Student: The target is the addiction module toxin RelE from Bacteroidota.

Target sequence: MNKHSQYAEALNAWISIVEDCCWEKPQDILNDFSSTNILHKRDNKQSIKSPERAVFDIKGNHIRIIVKYQFFTKQKKCILYLKWIGTHAEYTKICDKNQQYDINLFK

Starting antibody Fv: VH: EVQLVQSGAEVKKPGASVKVSCKASGYTFTDYYMHWVRQAPGQGLEWIGYIYPRSGFTTYRRKFQGRVTMTADTSTSTVYMELSSLRSEDTAVYYCARGLSDLFAYTGFAYWGQGTLVTVSS VL: DVQVTQSPSSLSASVGDRVTITCRSSQSSIVIGLGDYFSWYLHKPGKAPQLLIYEASKRASGVPDRFSGSGSGTDFTLTISSLQPEDFATYYCQQSRPKSFTFGQGTKVEIK

All structures and binding outcomes here are computational predictions, and none has been measured.

With each chain numbered sequentially, what does VH Y52F+L103F do?

Tutor: It is predicted to bind far worse than the start, which remains the working design. Originally, VH Tyr52 hydrogen-bonds to the target's Ser5 backbone and rests against Glu9, while VH Leu103 nestles among target His4, Ala8, Leu11 and Phe106. The mutant cannot be placed reliably, so its contacts are unknown. Either the missing hydroxyl at 52 or the extra bulk at 103 could be responsible.

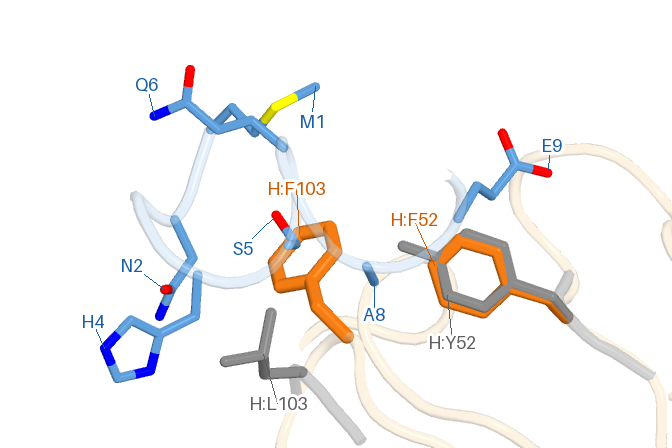
VH Y52F+L103F is overlaid on the starting pose near target His4, Ser5, Ala8 and Glu9, with old side chains gray, new ones orange and target residues blue. Here and below, any dashes link polar atoms that lie close in one sampled model; the description keeps to bonds found in a majority of the models.

Student: And VH L103F alone?

Tutor: Predicted affinity again falls sharply, with no dependable pose, so this mutation is harmful even with VH Tyr52 intact. The site that holds leucine probably cannot accommodate a larger, rigid ring.

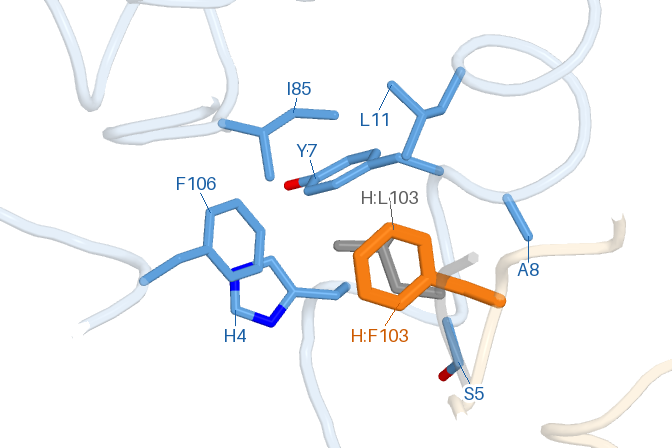
VH L103F is shown with target His4, Ala8, Leu11 and Phe106.

Student: What happens with VL R97A?

Tutor: The predicted effect is strongly negative. VL Arg97, in CDR-L3, lies against target Glu19 and forms a salt bridge with it. Alanine has neither the reach nor the charge to do that, which likely explains the loss, although the mutant's placement is too uncertain to inspect.

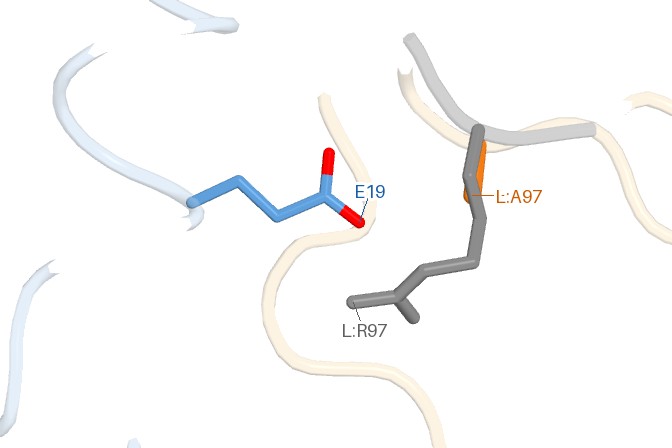
VL R97A is overlaid on the starting pose beside target Glu19.

Student: How about VL G33I+L34G?

Tutor: This mutant is predicted to bind far better and becomes the working design. Before, in CDR-L1, VL Gly33 makes a backbone hydrogen bond with target Leu80, and VL Leu34 touches target Leu82. Now Gly34 takes over the backbone bond, while Ile33 fits against the target's Trp14, Ile15, Glu19, Leu80 and Leu82 and hydrogen-bonds to Glu19 through its own backbone.

Nearby, VL Ile30 gains contact with target Cys22 and a backbone bond with Cys78, and VL Val31 reaches target Val18. VL Ile32 gives up its packing against target Ile15 and Leu80. The loop appears to shift, filling a largely hydrophobic patch while still pairing with the target's strand. Neither mutation can be credited separately.

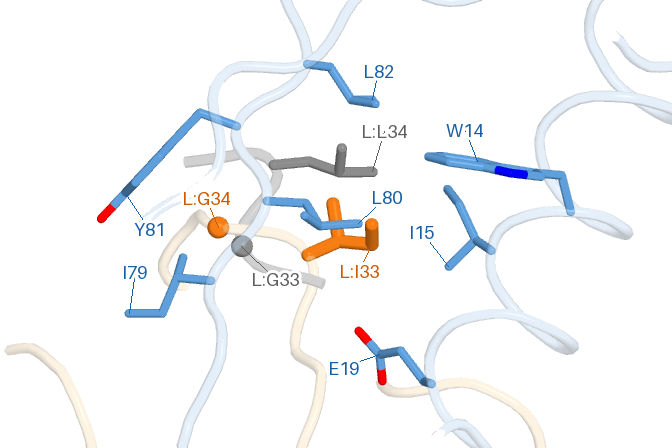
VL G33I+L34G is shown with target Trp14, Ile15, Glu19, Leu80 and Leu82.

Student: What does VH L103V do on that background?

Tutor: It is predicted to weaken binding greatly. In the working design, this CDR-H3 leucine touches target His4, Tyr7, Ala8, Leu11 and Phe106. Valine keeps the backbone hydrogen bond to target Asn12 but packs only against His4. With valine apparently too short and phenylalanine too bulky, shape seems to matter as well as hydrophobicity.

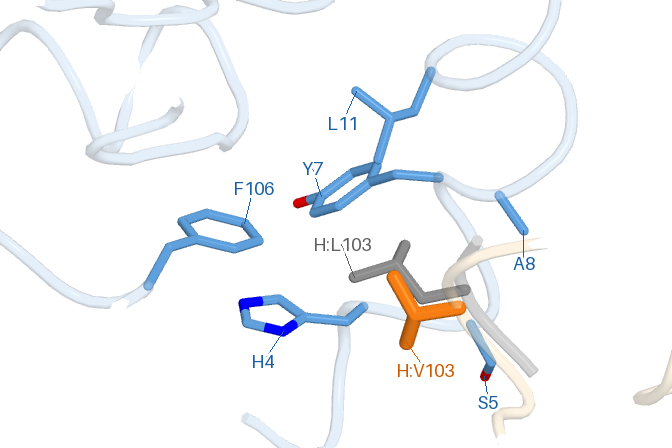
VH L103V is shown with target His4, Tyr7, Ala8, Leu11 and Phe106.

Student: What about VH R54T?

Tutor: Predicted affinity is about the same, so arginine stays. VH Arg54, in CDR-H2, leans on target Met1, whereas threonine finds no lasting partner. VH Phe57 also replaces VH Tyr52 against target Glu9, and VH Ala105 loses its packing with target Asn12. The contact at the target's very end seems to contribute little.

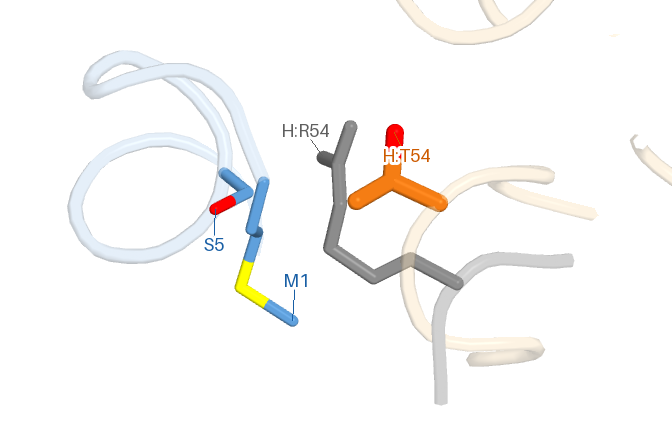
VH R54T is shown near target Met1 and Ser5.

Student: How does VL I30D+V31F fare?

Tutor: It is far inferior by the score. VL Ile30 touches target Cys22 and pairs backbones with Cys78, while VL Val31 sits among target Val18, Cys21, Trp23, Cys78 and Leu80. In the mutant, Asp30 has no stable contact, and Phe31 only grazes target Glu19 and Ile79. The backbone bonds from VL Ile32 to target Cys78 and from VL Ile33 to target Glu19 also disappear, and new contacts elsewhere do not compensate. Charge, bulk or both may be displacing the loop.

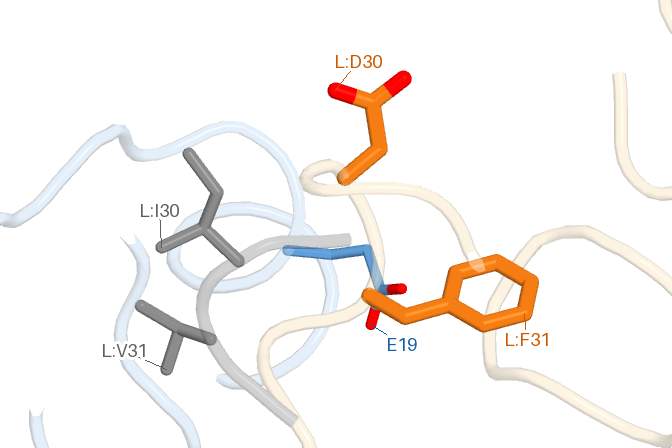
VL I30D+V31F is shown near target Glu19, with the earlier binder overlaid on the mutant's pose.

Student: And VH A105L?

Tutor: Predicted affinity rises, and leucine joins the working design. Both alanine and leucine at this CDR-H3 position lie against target Asn12 and hydrogen-bond to it through the backbone, so the contacts do not explain the gain. The larger side chain might cover Asn12 more fully or steady the loop.

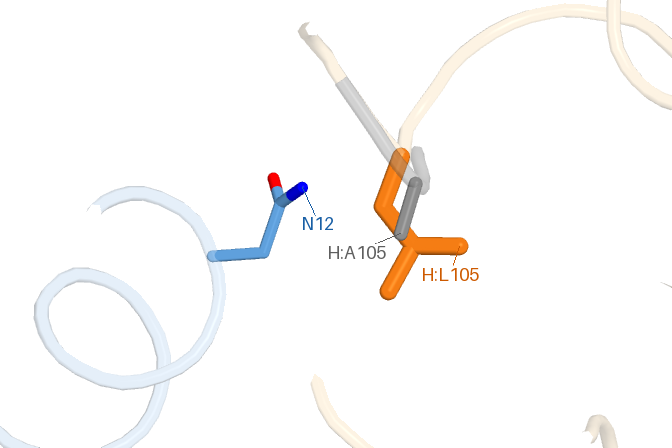
VH A105L is shown beside target Asn12.

Student: What is the effect of VH S55L?

Tutor: The predicted effect is about neutral, and serine is retained. VH Ser55 hydrogen-bonds to target Glu9, whereas leucine simply rests against it, and VH Phe104 gains contact with target Leu82. The added packing may offset the lost bond, or that bond may be worth little in competition with water.

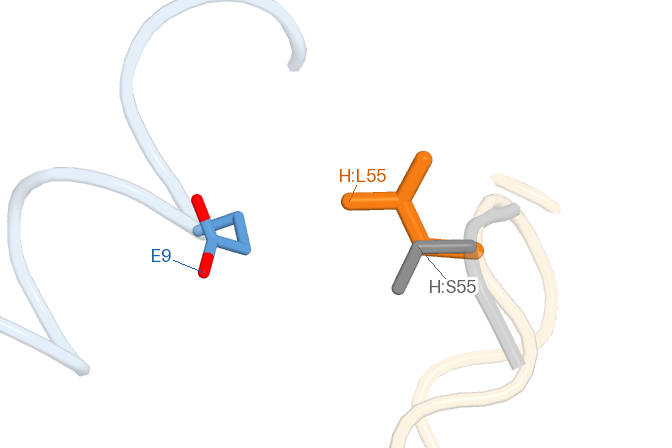
VH S55L is shown beside target Glu9.

Student: What about VH F57Y+L103E?

Tutor: Binding is predicted to be much worse, and no trustworthy pose emerges. VH Phe57 only brushes target Glu9, while VH Leu103 occupies the site lined by target Tyr7, Ala8, Leu11 and Phe106. Burying a charged glutamate there would be costly, which makes it the likelier cause, though the tyrosine's effect is not isolated.

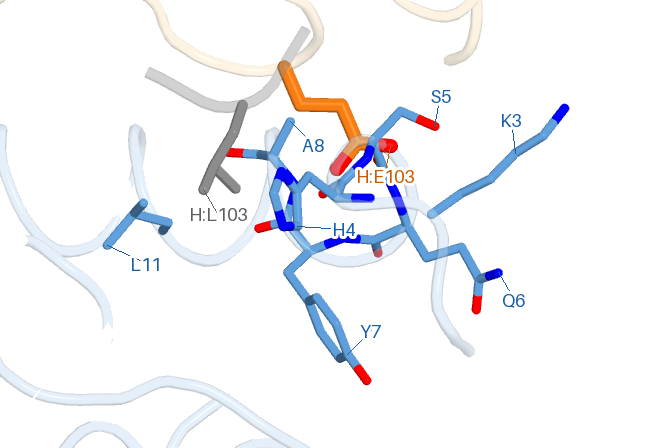
VH L103E is overlaid on the earlier pose near target His4, Tyr7, Ala8 and Leu11.

Student: And VH L103F+F104P?

Tutor: Predicted affinity drops steeply, and the mutant's position on the target is uncertain. It replaces both VH Leu103 and VH Phe104, which lies against target Ile15. Proline removes that aromatic ring and constrains the backbone, but L103F is already very unfavorable alone in the starting design, so this says little about position 104.

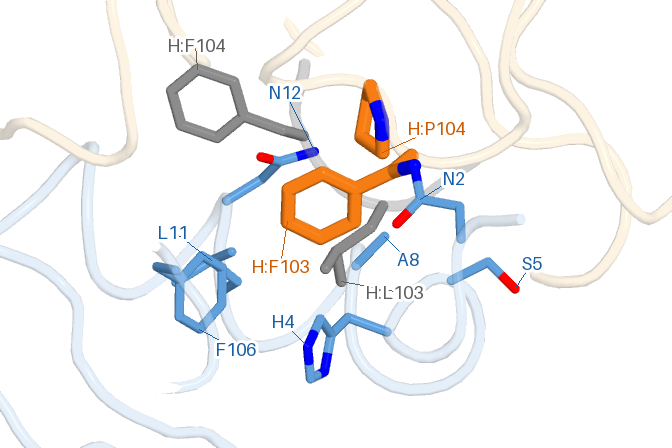
VH L103F+F104P is shown with target His4, Ala8, Leu11, Asn12 and Phe106.

Student: How does VH R54N + VL I30N compare?

Tutor: It is roughly level by the score and is not carried forward. VH Arg54 now only skims target Ser5, and asparagine there holds no contact. VL Asn30 preserves isoleucine's contact with target Cys22 and its backbone bond with Cys78, adding hydrogen bonds to the backbones of target Trp23 and Lys76. Position 30 thus seems to tolerate a neutral polar residue, whose new bonds may just repay the cost of shedding water.

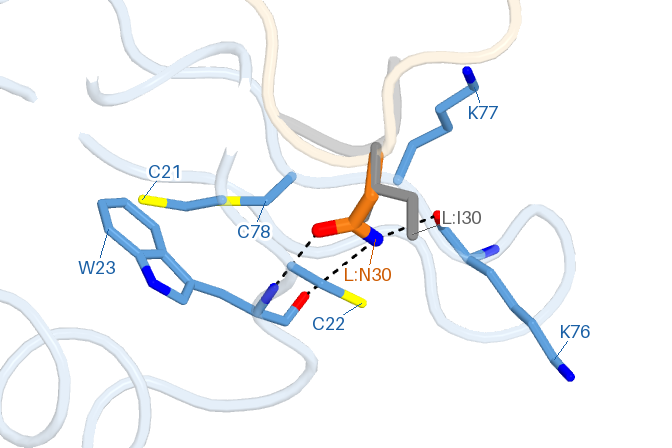
VL I30N is shown with target Cys22, Trp23, Lys76 and Cys78.

Student: What happens with VH D31L + VL K99Y?

Tutor: The pair is predicted to weaken binding severely. VH Asp31, in CDR-H1, touches and hydrogen-bonds to target Ser5, while VL Lys99 lies at the fringe of target Ser16 and Asp20. Neither replacement keeps a steady contact. Packing is also lost between VH Tyr33 and target Asn12, and between VH Leu103 and target His4 and Leu11. The disturbance seems to spread into the core, but either mutation could start it.

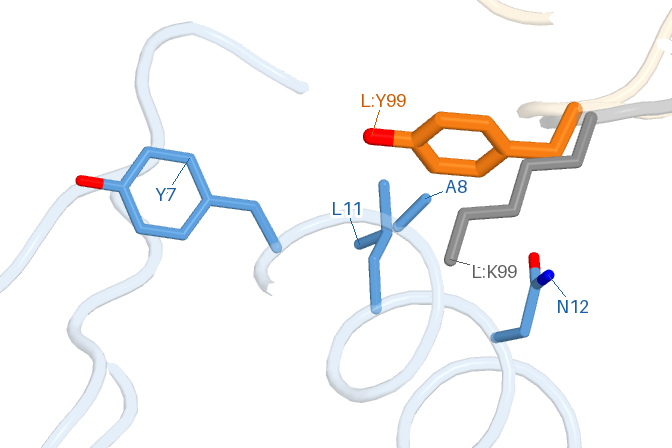
VL K99Y is shown with target Tyr7, Ala8, Leu11 and Asn12, with the earlier binder overlaid on the mutant's pose.

Student: What about VL Q27E?

Tutor: Predicted binding is essentially unchanged, so glutamine stays. Either residue at this CDR-L1 position makes only glancing contact with target Lys77. Glutamate could attract lysine, but no salt bridge appears, perhaps because both remain surrounded by water.

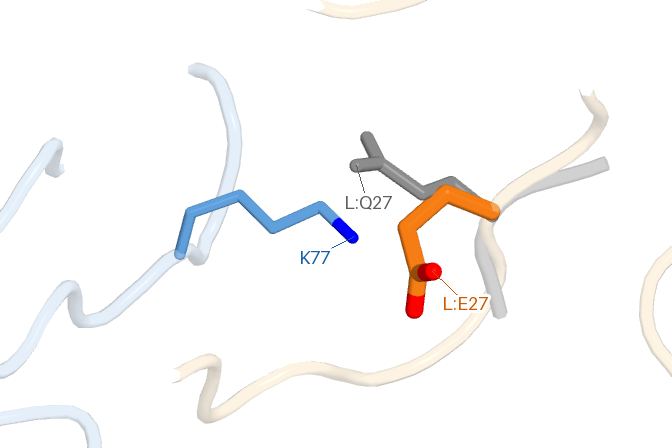
VL Q27E is shown near target Lys77.

Student: And VH Y33F?

Tutor: It is predicted to bind about equally well, and tyrosine is kept. VH Tyr33 lies against target Asn12 and hydrogen-bonds to it. Phenylalanine loses the bond but keeps the packing and also reaches target Ala8. Meanwhile, VH Phe104 gains contact with target Leu82, and VH Tyr106 loses its bond to the Asn12 backbone. The hydroxyl appears dispensable when the ring remains.

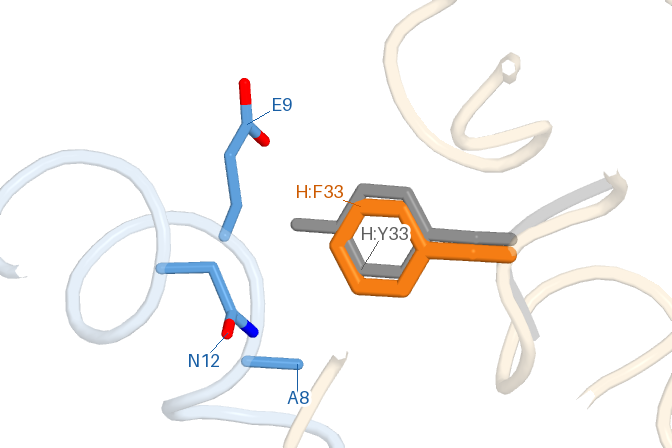
VH Y33F is shown with target Ala8, Glu9 and Asn12.

Student: Which design ranks best overall?

Tutor: The one carrying VL G33I+L34G and VH A105L. It is predicted to bind far better than the start, with a confidently modelled interface.

Its sequence is: VH: EVQLVQSGAEVKKPGASVKVSCKASGYTFTDYYMHWVRQAPGQGLEWIGYIYPRSGFTTYRRKFQGRVTMTADTSTSTVYMELSSLRSEDTAVYYCARGLSDLFLYTGFAYWGQGTLVTVSS VL: DVQVTQSPSSLSASVGDRVTITCRSSQSSIVIIGGDYFSWYLHKPGKAPQLLIYEASKRASGVPDRFSGSGSGTDFTLTISSLQPEDFATYYCQQSRPKSFTFGQGTKVEIK

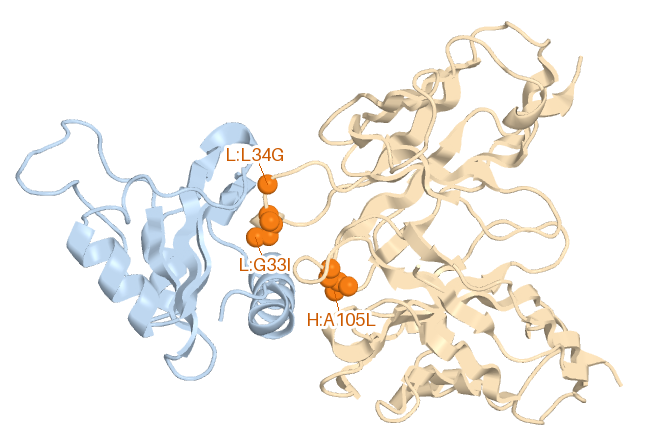
The final complex shows the target in pale blue and the binder in pale orange, with side chains that differ from the start as orange spheres.

Student: So what does this target want from a binder?

Tutor: The predictions favor well-fitted hydrophobic side chains on loops held by backbone hydrogen bonds. In CDR-H3, that means leucine at VH 103 against target Tyr7, Ala8, Leu11 and Phe106, and leucine over alanine at VH 105 beside target Asn12. The rings of VH Phe104 and Tyr106 cover target Ile15.

In CDR-L1, they favor isoleucine at VL 33 together with glycine at 34, filling the patch between the target's helix and strand while the backbone pairs with target Cys78 and Leu80. In CDR-L3, they favor keeping the positive VL Arg97 opposite target Glu19.

They disfavor valine, phenylalanine and probably a negative charge at VH 103, as well as alanine at VL 97. The combinations VL I30D+V31F and VH D31L + VL K99Y also fare poorly, which argues for keeping a compact VL Val31 and a hydrogen-bonding VH Asp31. There is more freedom at VH 33, 54 and 55 and VL 27, where the mutations tried leave predicted affinity about the same.